# Shaping a minibinder for a DUF1320 protein

The target was a DUF1320 domain-containing protein from an unclassified Dysgonomonas.

Target sequence: MFVTVDELYTHLYPESISAISGDDTRLLQSALSTGTAEVRGYLHKFDLDKLFGAAGDQRNDQLVMMVKDVALWHYINIANPGINYEDRLRRYQFQIATLKGIQKGDIIPDFPVATDDDGNLVNNTGFKITSNPRRENHI

Starting binder: SIREEFRRALRELRELKERHPELADRFDHMEEQYEDAEDLYDDGDGEEVREFLKALQENLNFRLERVEQ

In silico complex, binder last:
């Protein structure tokens, strides 16, 4: 898993030293699978294998933060006592808005983009996108 | 079809809101997630969105088992 169960649990409970129960482990795994798939769904124009195949400190920090915030919402969204629900919802909504902005080209993240067989960037505007450009007619 | 799956999931959420009105705001946000996923399906790679829909429905089922037990 790109983000681990322990990382997600610590994101919610940074001071906890308790072992995660088996039932909570299953719920956290499901939330991570759901949140990771959700984030991937917005990023199809990037190199998903590089982005999600990275491990540990080689992961993109913005991507890790987005996956954590999105996945955590799927863990708590029905009921978890003692959680600041409104804070976590705001974080989720912020990351979804960012992902929508990235999908539209309004936000340009530091992500490896999809390339063709020659290494040329693929884009949806008829312009060749190079590292960190903006769409000319929408910015 | 995947559109039929989205329609079924949204209908189930509306029924859950009737059974659990105290969670209505949370189910409203889940409806937004399914609607956003349908938009992604229309715009992009259907396989990534299919995996998201599958995972979202499984996650909902796990969460509901805990609440309704």
């Amino acid at each position: 898993m790109f983000v681990t169960v322990d990382e997600l649990y610590t994101h919610l409970y940074p001071e906890s030293i308790s072992a995660i129960s088996g039932d909570d482990t299953r719920l956290l795994q499901s939330a991570l699978s759901t949140g990771t798939a959700e984030v991937r769904g917005y990023l199809h124009k990037f190199d998903l294998d590089k982005l999600f195949g990275a491990a540990g400190d080689q992961r993109n920090d913005q991507l890790v933060m987005m996956v954590k915030d999105v996945a955590l919402w799927h863990y708590i969204n029905i009921a978890n006592p003692g959680i600041n629900y409104e804070d976590r919802l705001r974080r989720y909504q912020f990351q979804i808005a960012t992902l929508k902005g990235i999908q539209k080209g309004d936000i340009i993240p530091d992500f490896p983009v999809a390339t063709d067989d020659d290494g040329n960037l693929v884009n949806n505007t008829g312009f060749k996108i190079t590292s960190n450009p903006r769409r000319e007619n929408h910015i | 079809s995947i559109r039929e799956e989205f329609r079924r999931a949204l209908r189930e959420l509306r029924e859950l809101k009737e059974r659990h009105p105290e969670l209505a705001d949370r189910f409203d946000h889940m409806e937004e997630q399914y609607e956003d996923a349908e938009d992604l399906y229309d715009d992009g790679d259907g396989e990534e969105v299919r995996e998201f829909l599958k995972a979202l429905q499984e996650n909902l089922n796990f969460r509901l088992e805990r609440v309704e037990q």

All structures and binding outcomes here came from computer predictions of the interface, and none was measured.

## Helix 3 and the adjoining loop

The first design made two binder edits, Asn59Asp and Phe62Leu, and their predicted effect on binding was positive. Asp59 kept the hydrogen bond to the target's Ser30 and also packed against it. Leu62 still touched the target's Leu27 but traded Ser30 for Arg26. Either edit could have helped, and both entered the template, the best design so far.

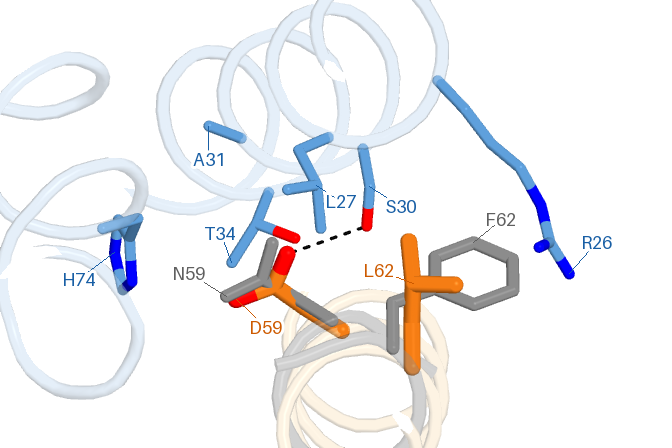
Asn59Asp and Phe62Leu near the target's Arg26, Leu27 and Ser30, with old side chains gray, new ones orange and target residues blue. In every panel, a dashed line is a polar contact in that particular model; the discussion ignores those that don't recur across predictions.

When Asp45Glu and Phe52Leu were modelled, the complex was greatly destabilized. Asp45 had hydrogen-bonded to the target's His44, and Phe52 had covered its Thr34, Ala37 and Glu38. Leucine may have been too small for that surface, but no reliable pose emerged to check this.

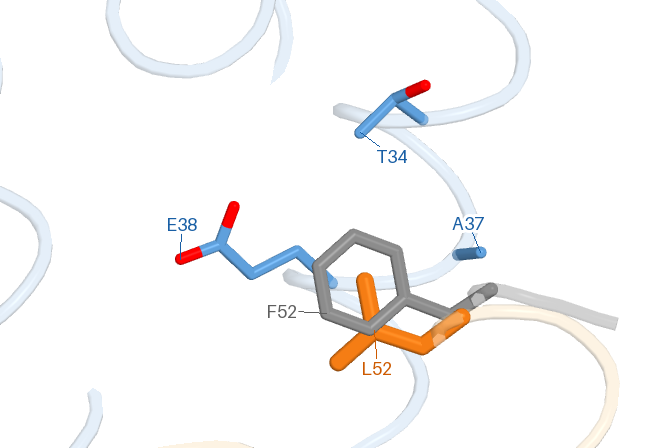
Phe52Leu beside the target's Thr34, Ala37 and Glu38.

According to the prediction, Ala55Arg with Asp59Glu made the binder worse at holding the target. Arg55 kept the backbone hydrogen bond to the target's Thr34 and added contact with Ser33. Glu59, one carbon longer than aspartate, left the target's Ser30 for His74 and Ile78, perhaps a less useful placement. The template stayed unchanged.

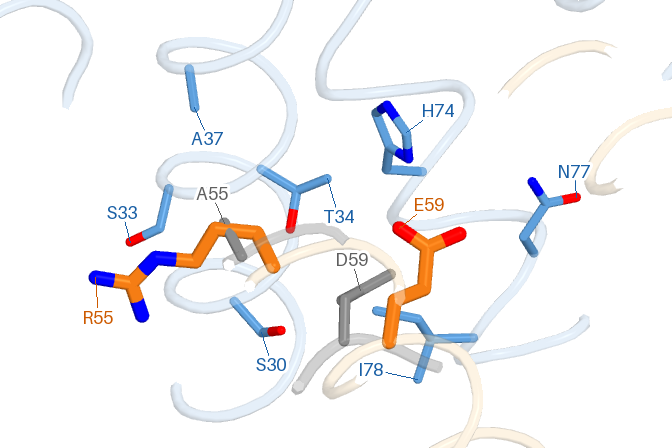
Asp59Glu and Ala55Arg among the target's Ser30, Thr34, His74 and Ile78.

## Around the target's His74, Asn77 and Ile78

The Arg26Phe and Asp59Leu variant, modelled with the target, was seemingly a stronger binder. The binder's Arg26 had hydrogen-bonded to the target backbone at Ile76, Asn77 and Pro81, whereas Phe26 simply rested on Asn77. Leu59 exchanged a hydrogen bond for packing against the target's Ser30, His74 and Ile78, and the binder's His29 gained hydrogen bonds to His74 and Asn77. These gains apparently outweighed the lost bonds, and both edits joined the template.

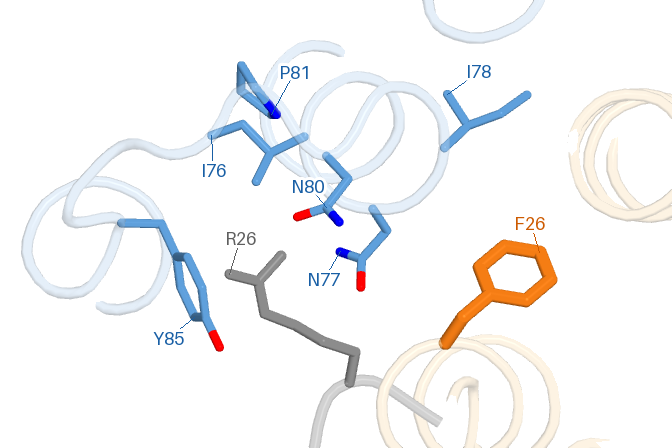
Arg26Phe near the target's Ile76, Asn77, Pro81 and Tyr85.

The predicted effect of Gln33His with Ala55Asn was strongly negative. Gln33 had lain against the target's His74 and hydrogen-bonded to Tyr92, while the small Ala55 had sat on Thr34. The new complex could not be placed with confidence, leaving the cause uncertain.

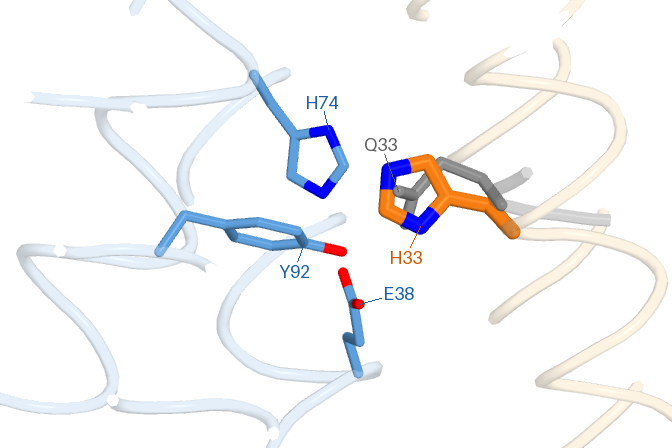
Gln33His beside the target's Glu38, His74 and Tyr92.

Modelling Arg63Ser with Arg66Asn left the complex much less stable. Ser63 still touched the target's Ile78, and Asn66 bonded to that residue's backbone but gave up Leu27. Arginine's long carbon stem can cover hydrophobic side chains, which the shorter replacements probably did less well.

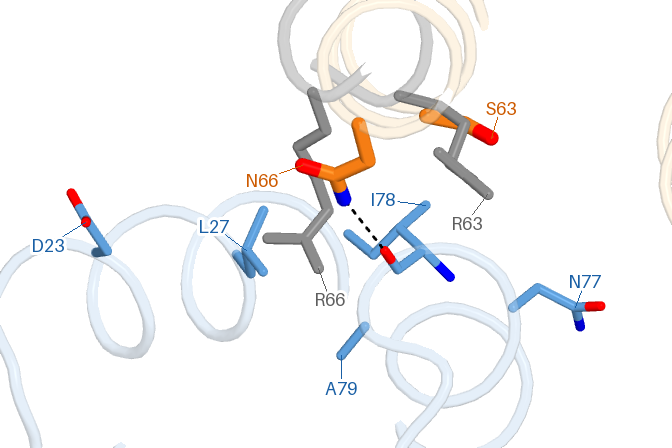
Arg66Asn and Arg63Ser near the target's Leu27, Ile78 and Ala79.

Leu40Ile with Leu59Asp was predicted to make the binder better at holding the target. Ile40 packed on the target's Gly41 and Tyr42, as leucine had. Asp59 now hydrogen-bonded to both Ser30 and Thr34 of the target while still touching Ile78, and the binder's Asp36 gained a salt bridge to Lys100.

A short carboxylate suits two neighbouring hydroxyls, although leucine had also appeared in an improved design and Ile40 may have contributed here. This design became the template.

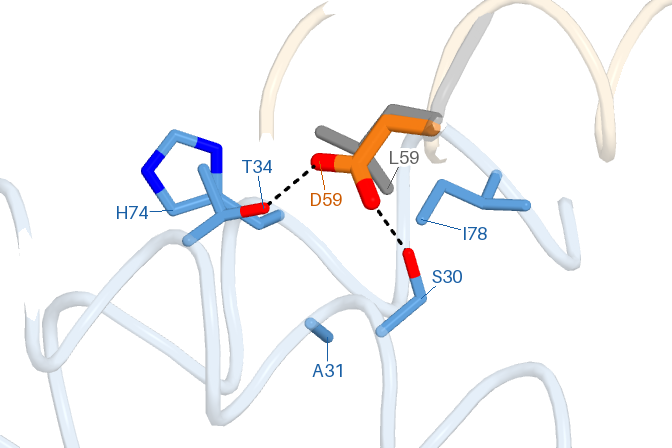
Leu59Asp among the target's Ser30, Thr34, His74 and Ile78.

## The middle of the interface

In the model, the Gln33Leu and Asp36Asn variant appeared to be a weaker binder. Leu33 still touched the target's His74 but could not hydrogen-bond to Tyr92. Asn36 replaced a like-charge encounter with the target's Glu38 by a hydrogen bond, yet surrendered the Lys100 salt bridge. Relieving the repulsion apparently did not repay the losses.

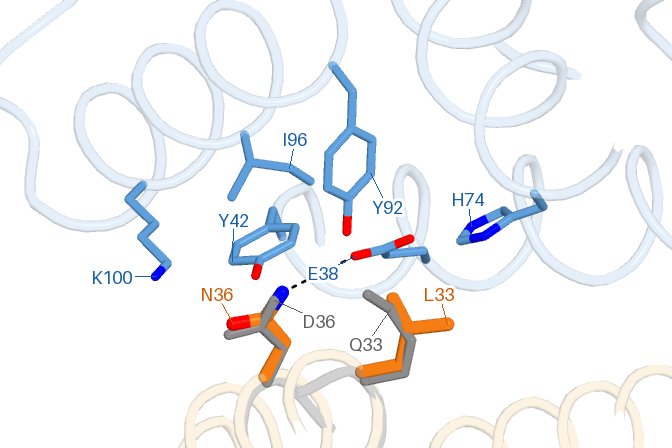
Asp36Asn and Gln33Leu near the target's Glu38, His74, Tyr92 and Lys100.

His29Asn with Phe52Leu had a negative effect on predicted binding. Asn29 hydrogen-bonded to the target's Asn77 in place of His74, and the binder's Gln33 lost its bond to Tyr92. Leu52 retained the target's Ala37 and Glu38 but no longer reached Thr34, suggesting that the ring's breadth mattered.

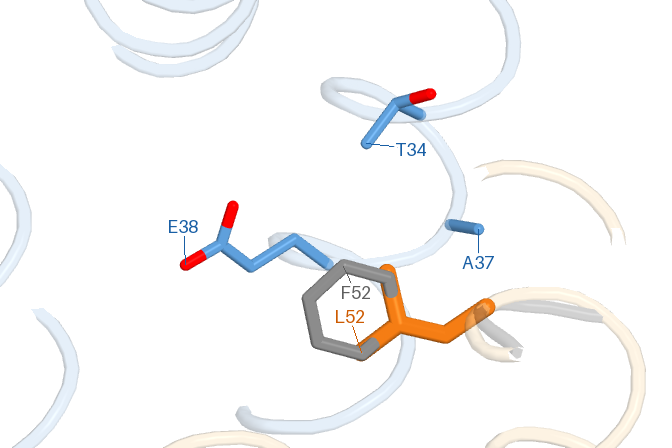
Phe52Leu against the target's Thr34, Ala37 and Glu38.

## The Arg40 and Asn77 patches of the target

When Glu48Phe was modelled together with Phe52Leu, the complex was sharply destabilized. Glu48 had formed a salt bridge with the target's Arg40 and touched Gly41 and Leu48. Phe48 merely lay against Arg40, and Leu52 again missed Thr34, so neighbouring anchors seemed to weaken together.

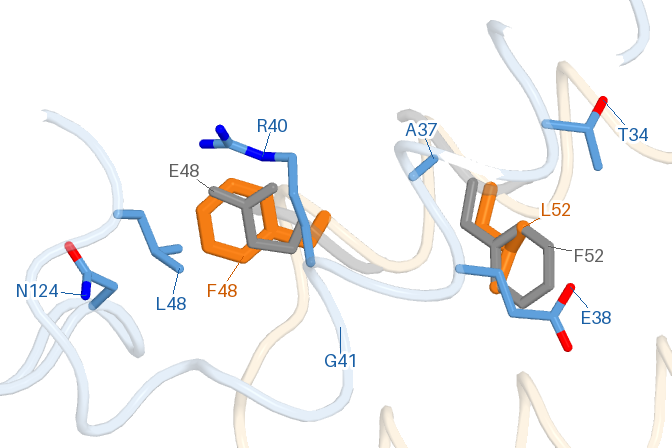
Glu48Phe and Phe52Leu near the target's Thr34, Glu38, Arg40 and Leu48.

By prediction, Phe26Arg with Glu48Phe left the binder far worse at holding the target. The edits removed the ring from the target's Asn77 and the acid paired with its Arg40. No trustworthy arrangement was found, so the new contacts were unknown.

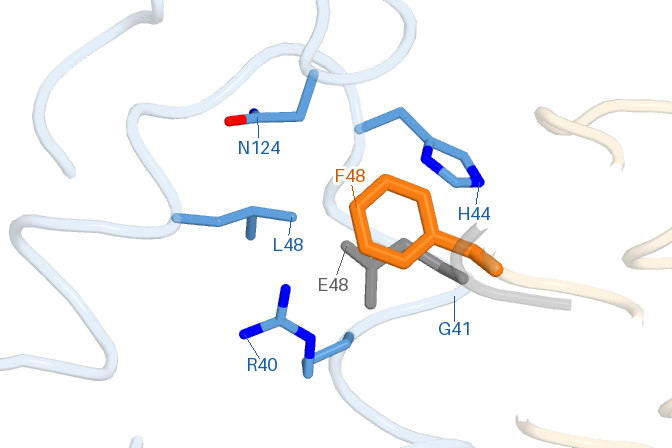
Glu48Phe beside the target's Arg40, Gly41 and Leu48.

The modelled Phe26Arg and Met30Phe variant looked like a much weaker binder. The binder's Arg26 left the target's Asn77 to hydrogen-bond with Tyr85. Met30 had made no consistent contact, and Phe30 only grazed Asn77. The binder's His29 and Asp43 lost their bonds to the target's His74 and Gln103, respectively, suggesting a wider shift in fit.

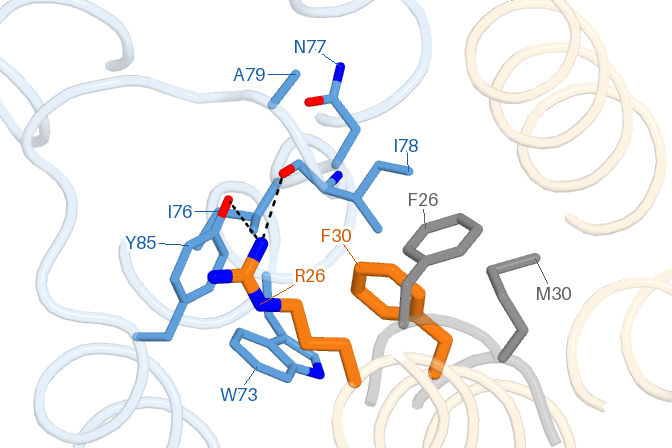
Phe26Arg and Met30Phe near the target's Asn77 and Tyr85, with the old binder superimposed on the new pose.

The computed effect of Phe26Gln with Glu48Gln on binding was severely negative. Glutamine offered neither a flat ring for the target's Asn77 nor a charge for its Arg40. That explanation remained tentative because the model settled on no dependable pose.

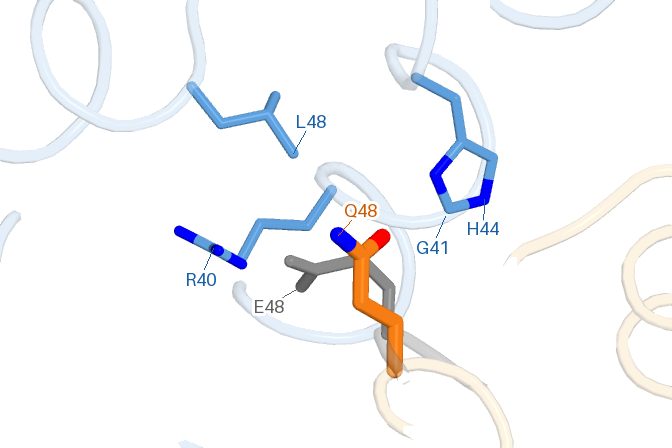
Glu48Gln near the target's Arg40, Gly41 and Leu48.

With Asp43Thr and Glu48Lys, the modelled complex was destabilized. Thr43 kept the hydrogen bond to the target's Gln103 but lost the packing. Lys48 placed a positive charge beside the target's positive Arg40. The binder's Glu51 took over the salt bridge, which may have cushioned the loss.

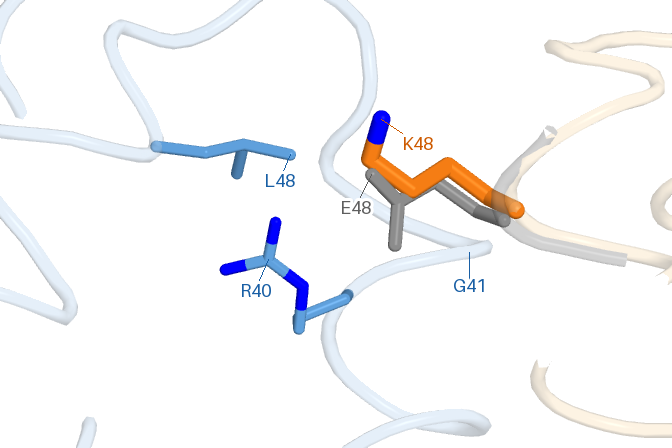
Glu48Lys beside the target's Arg40, Gly41 and Leu48.

## Along helix 3 and its neighbours

According to the prediction, Ala55Leu with Leu62Phe greatly loosened the binder's hold on the target. Leu55 still touched the target's Ser33 and Thr34 but lost the backbone hydrogen bond, and the binder's Asp59 stopped packing on Thr34. Phe62 added the target's Ser30 to its contacts with Arg26 and Leu27. The extra bulk may have kept the helix from seating closely.

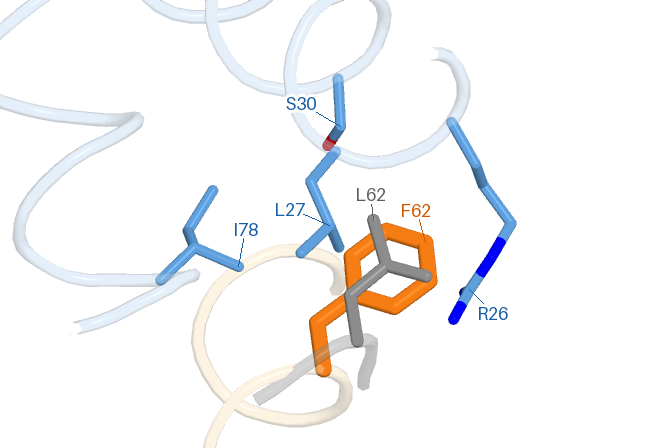
Leu62Phe among the target's Arg26, Leu27 and Ser30.

The Asp45Leu and Glu58Gln variant was seemingly a far weaker binder when modelled. Leu45 still rested on the target's His44, and Gln58, like glutamate, only brushed Ser30. The binder's Glu48 lost its packing on Arg40, but the contacts did not explain so large a drop.

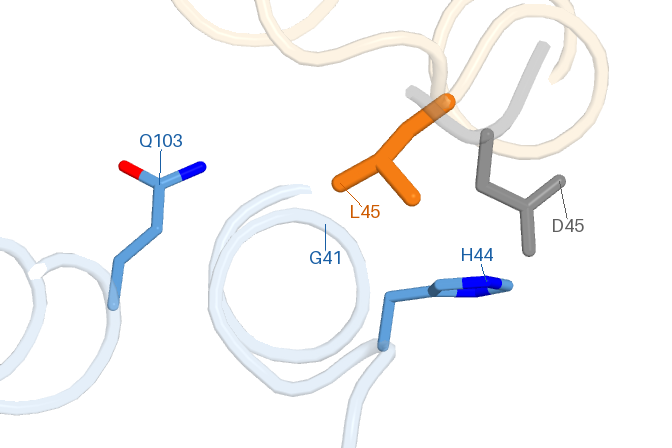
Asp45Leu near the target's Gly41, His44 and Gln103.

Phe26Thr with Arg66Gln had a large negative effect on predicted binding. Thr26 scarcely reached the target's Asn77. Arg66 had packed on the target's Leu27 and Ala79 and hydrogen-bonded to the backbone of Ile78 and Ala79, whereas Gln66 only skimmed Leu27 and Ile78. Both replacements were probably too short.

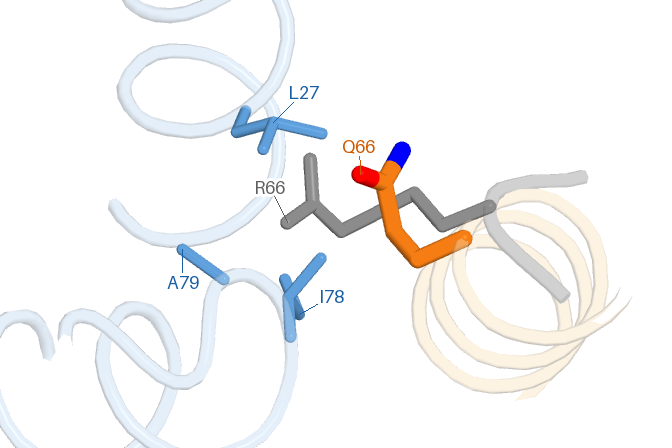
Arg66Gln beside the target's Leu27, Ile78 and Ala79.

When Gln33Pro and Glu48Gln were modelled, the complex was heavily destabilized. Pro33 touched the target's His74 but lost the bond to Tyr92, and proline tends to distort a helix. Gln48 reduced the salt bridge with the target's Arg40 to a hydrogen bond. Either change could have been costly.

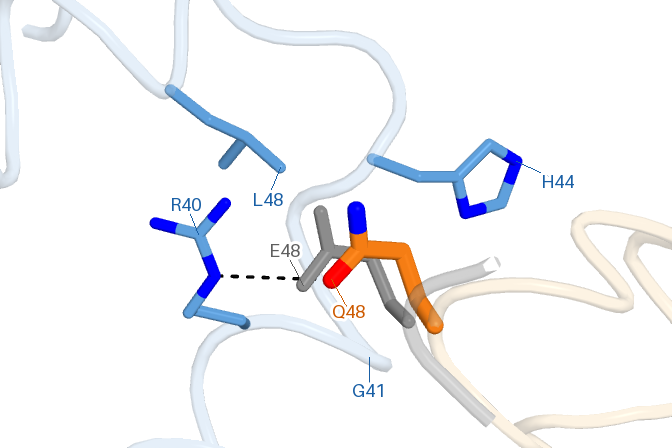
Glu48Gln next to the target's Arg40, Gly41 and Leu48.

Asp59Glu with Glu65Arg was predicted to make the binder much worse at holding the target. Glu59 again reached the target's His74, abandoning the bonds to Ser30 and Thr34. Glu65 had formed a salt bridge with the target's Arg26, while Arg65, now sharing its charge, found no lasting partner. The template was retained.

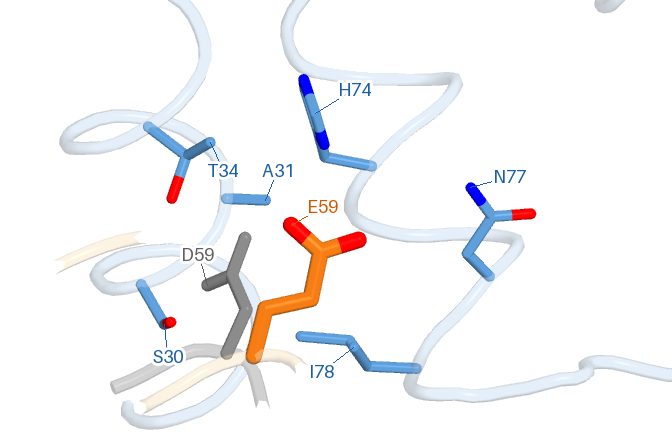
Asp59Glu among the target's Ser30, Thr34, His74 and Ile78.

## The interface as a whole

The best design was the template established by Leu40Ile and Leu59Asp. It differed from the start by Arg26Phe, Leu40Ile, Asn59Asp and Phe62Leu, had a confidently modelled interface, and was predicted to bind far better.

Final binder: SIREEFRRALRELRELKERHPELADFFDHMEEQYEDAEDIYDDGDGEEVREFLKALQEDLNLRLERVEQ

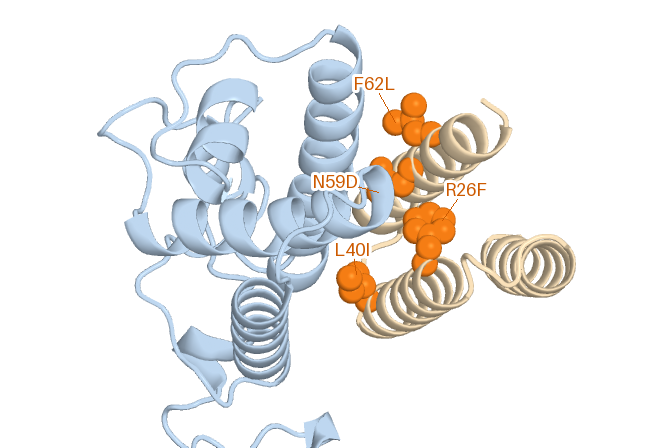
The final complex, with the target pale blue, the binder pale orange and side chains that differ from the start as orange spheres.

Because edits came in pairs, the preference at each position was an inference. On binder helix 3, the predictions favored an acid at 48 for the target's Arg40, a broad ring at 52 over Thr34 to Glu38, and a small alanine at 55. They favored a short aspartate at 59 for Ser30 and Thr34, though leucine was also workable. Toward the helix's end, they favored leucine at 62 against Arg26 and Leu27, an acid at 65 for Arg26, and long arginines at 63 and 66 around Ile78.

On helix 2, the predictions favored Phe26 against the target's Asn77, His29 and Gln33 as hydrogen-bond partners for His74 and Tyr92, Asp36 for Lys100, and an aliphatic residue at 40 against Gly41 and Tyr42. They disfavored designs that removed or reversed the paired charges, replaced the rings at 26 or 52, shortened the arginines at 63 and 66, enlarged Ala55, or lengthened Asp59 to glutamate.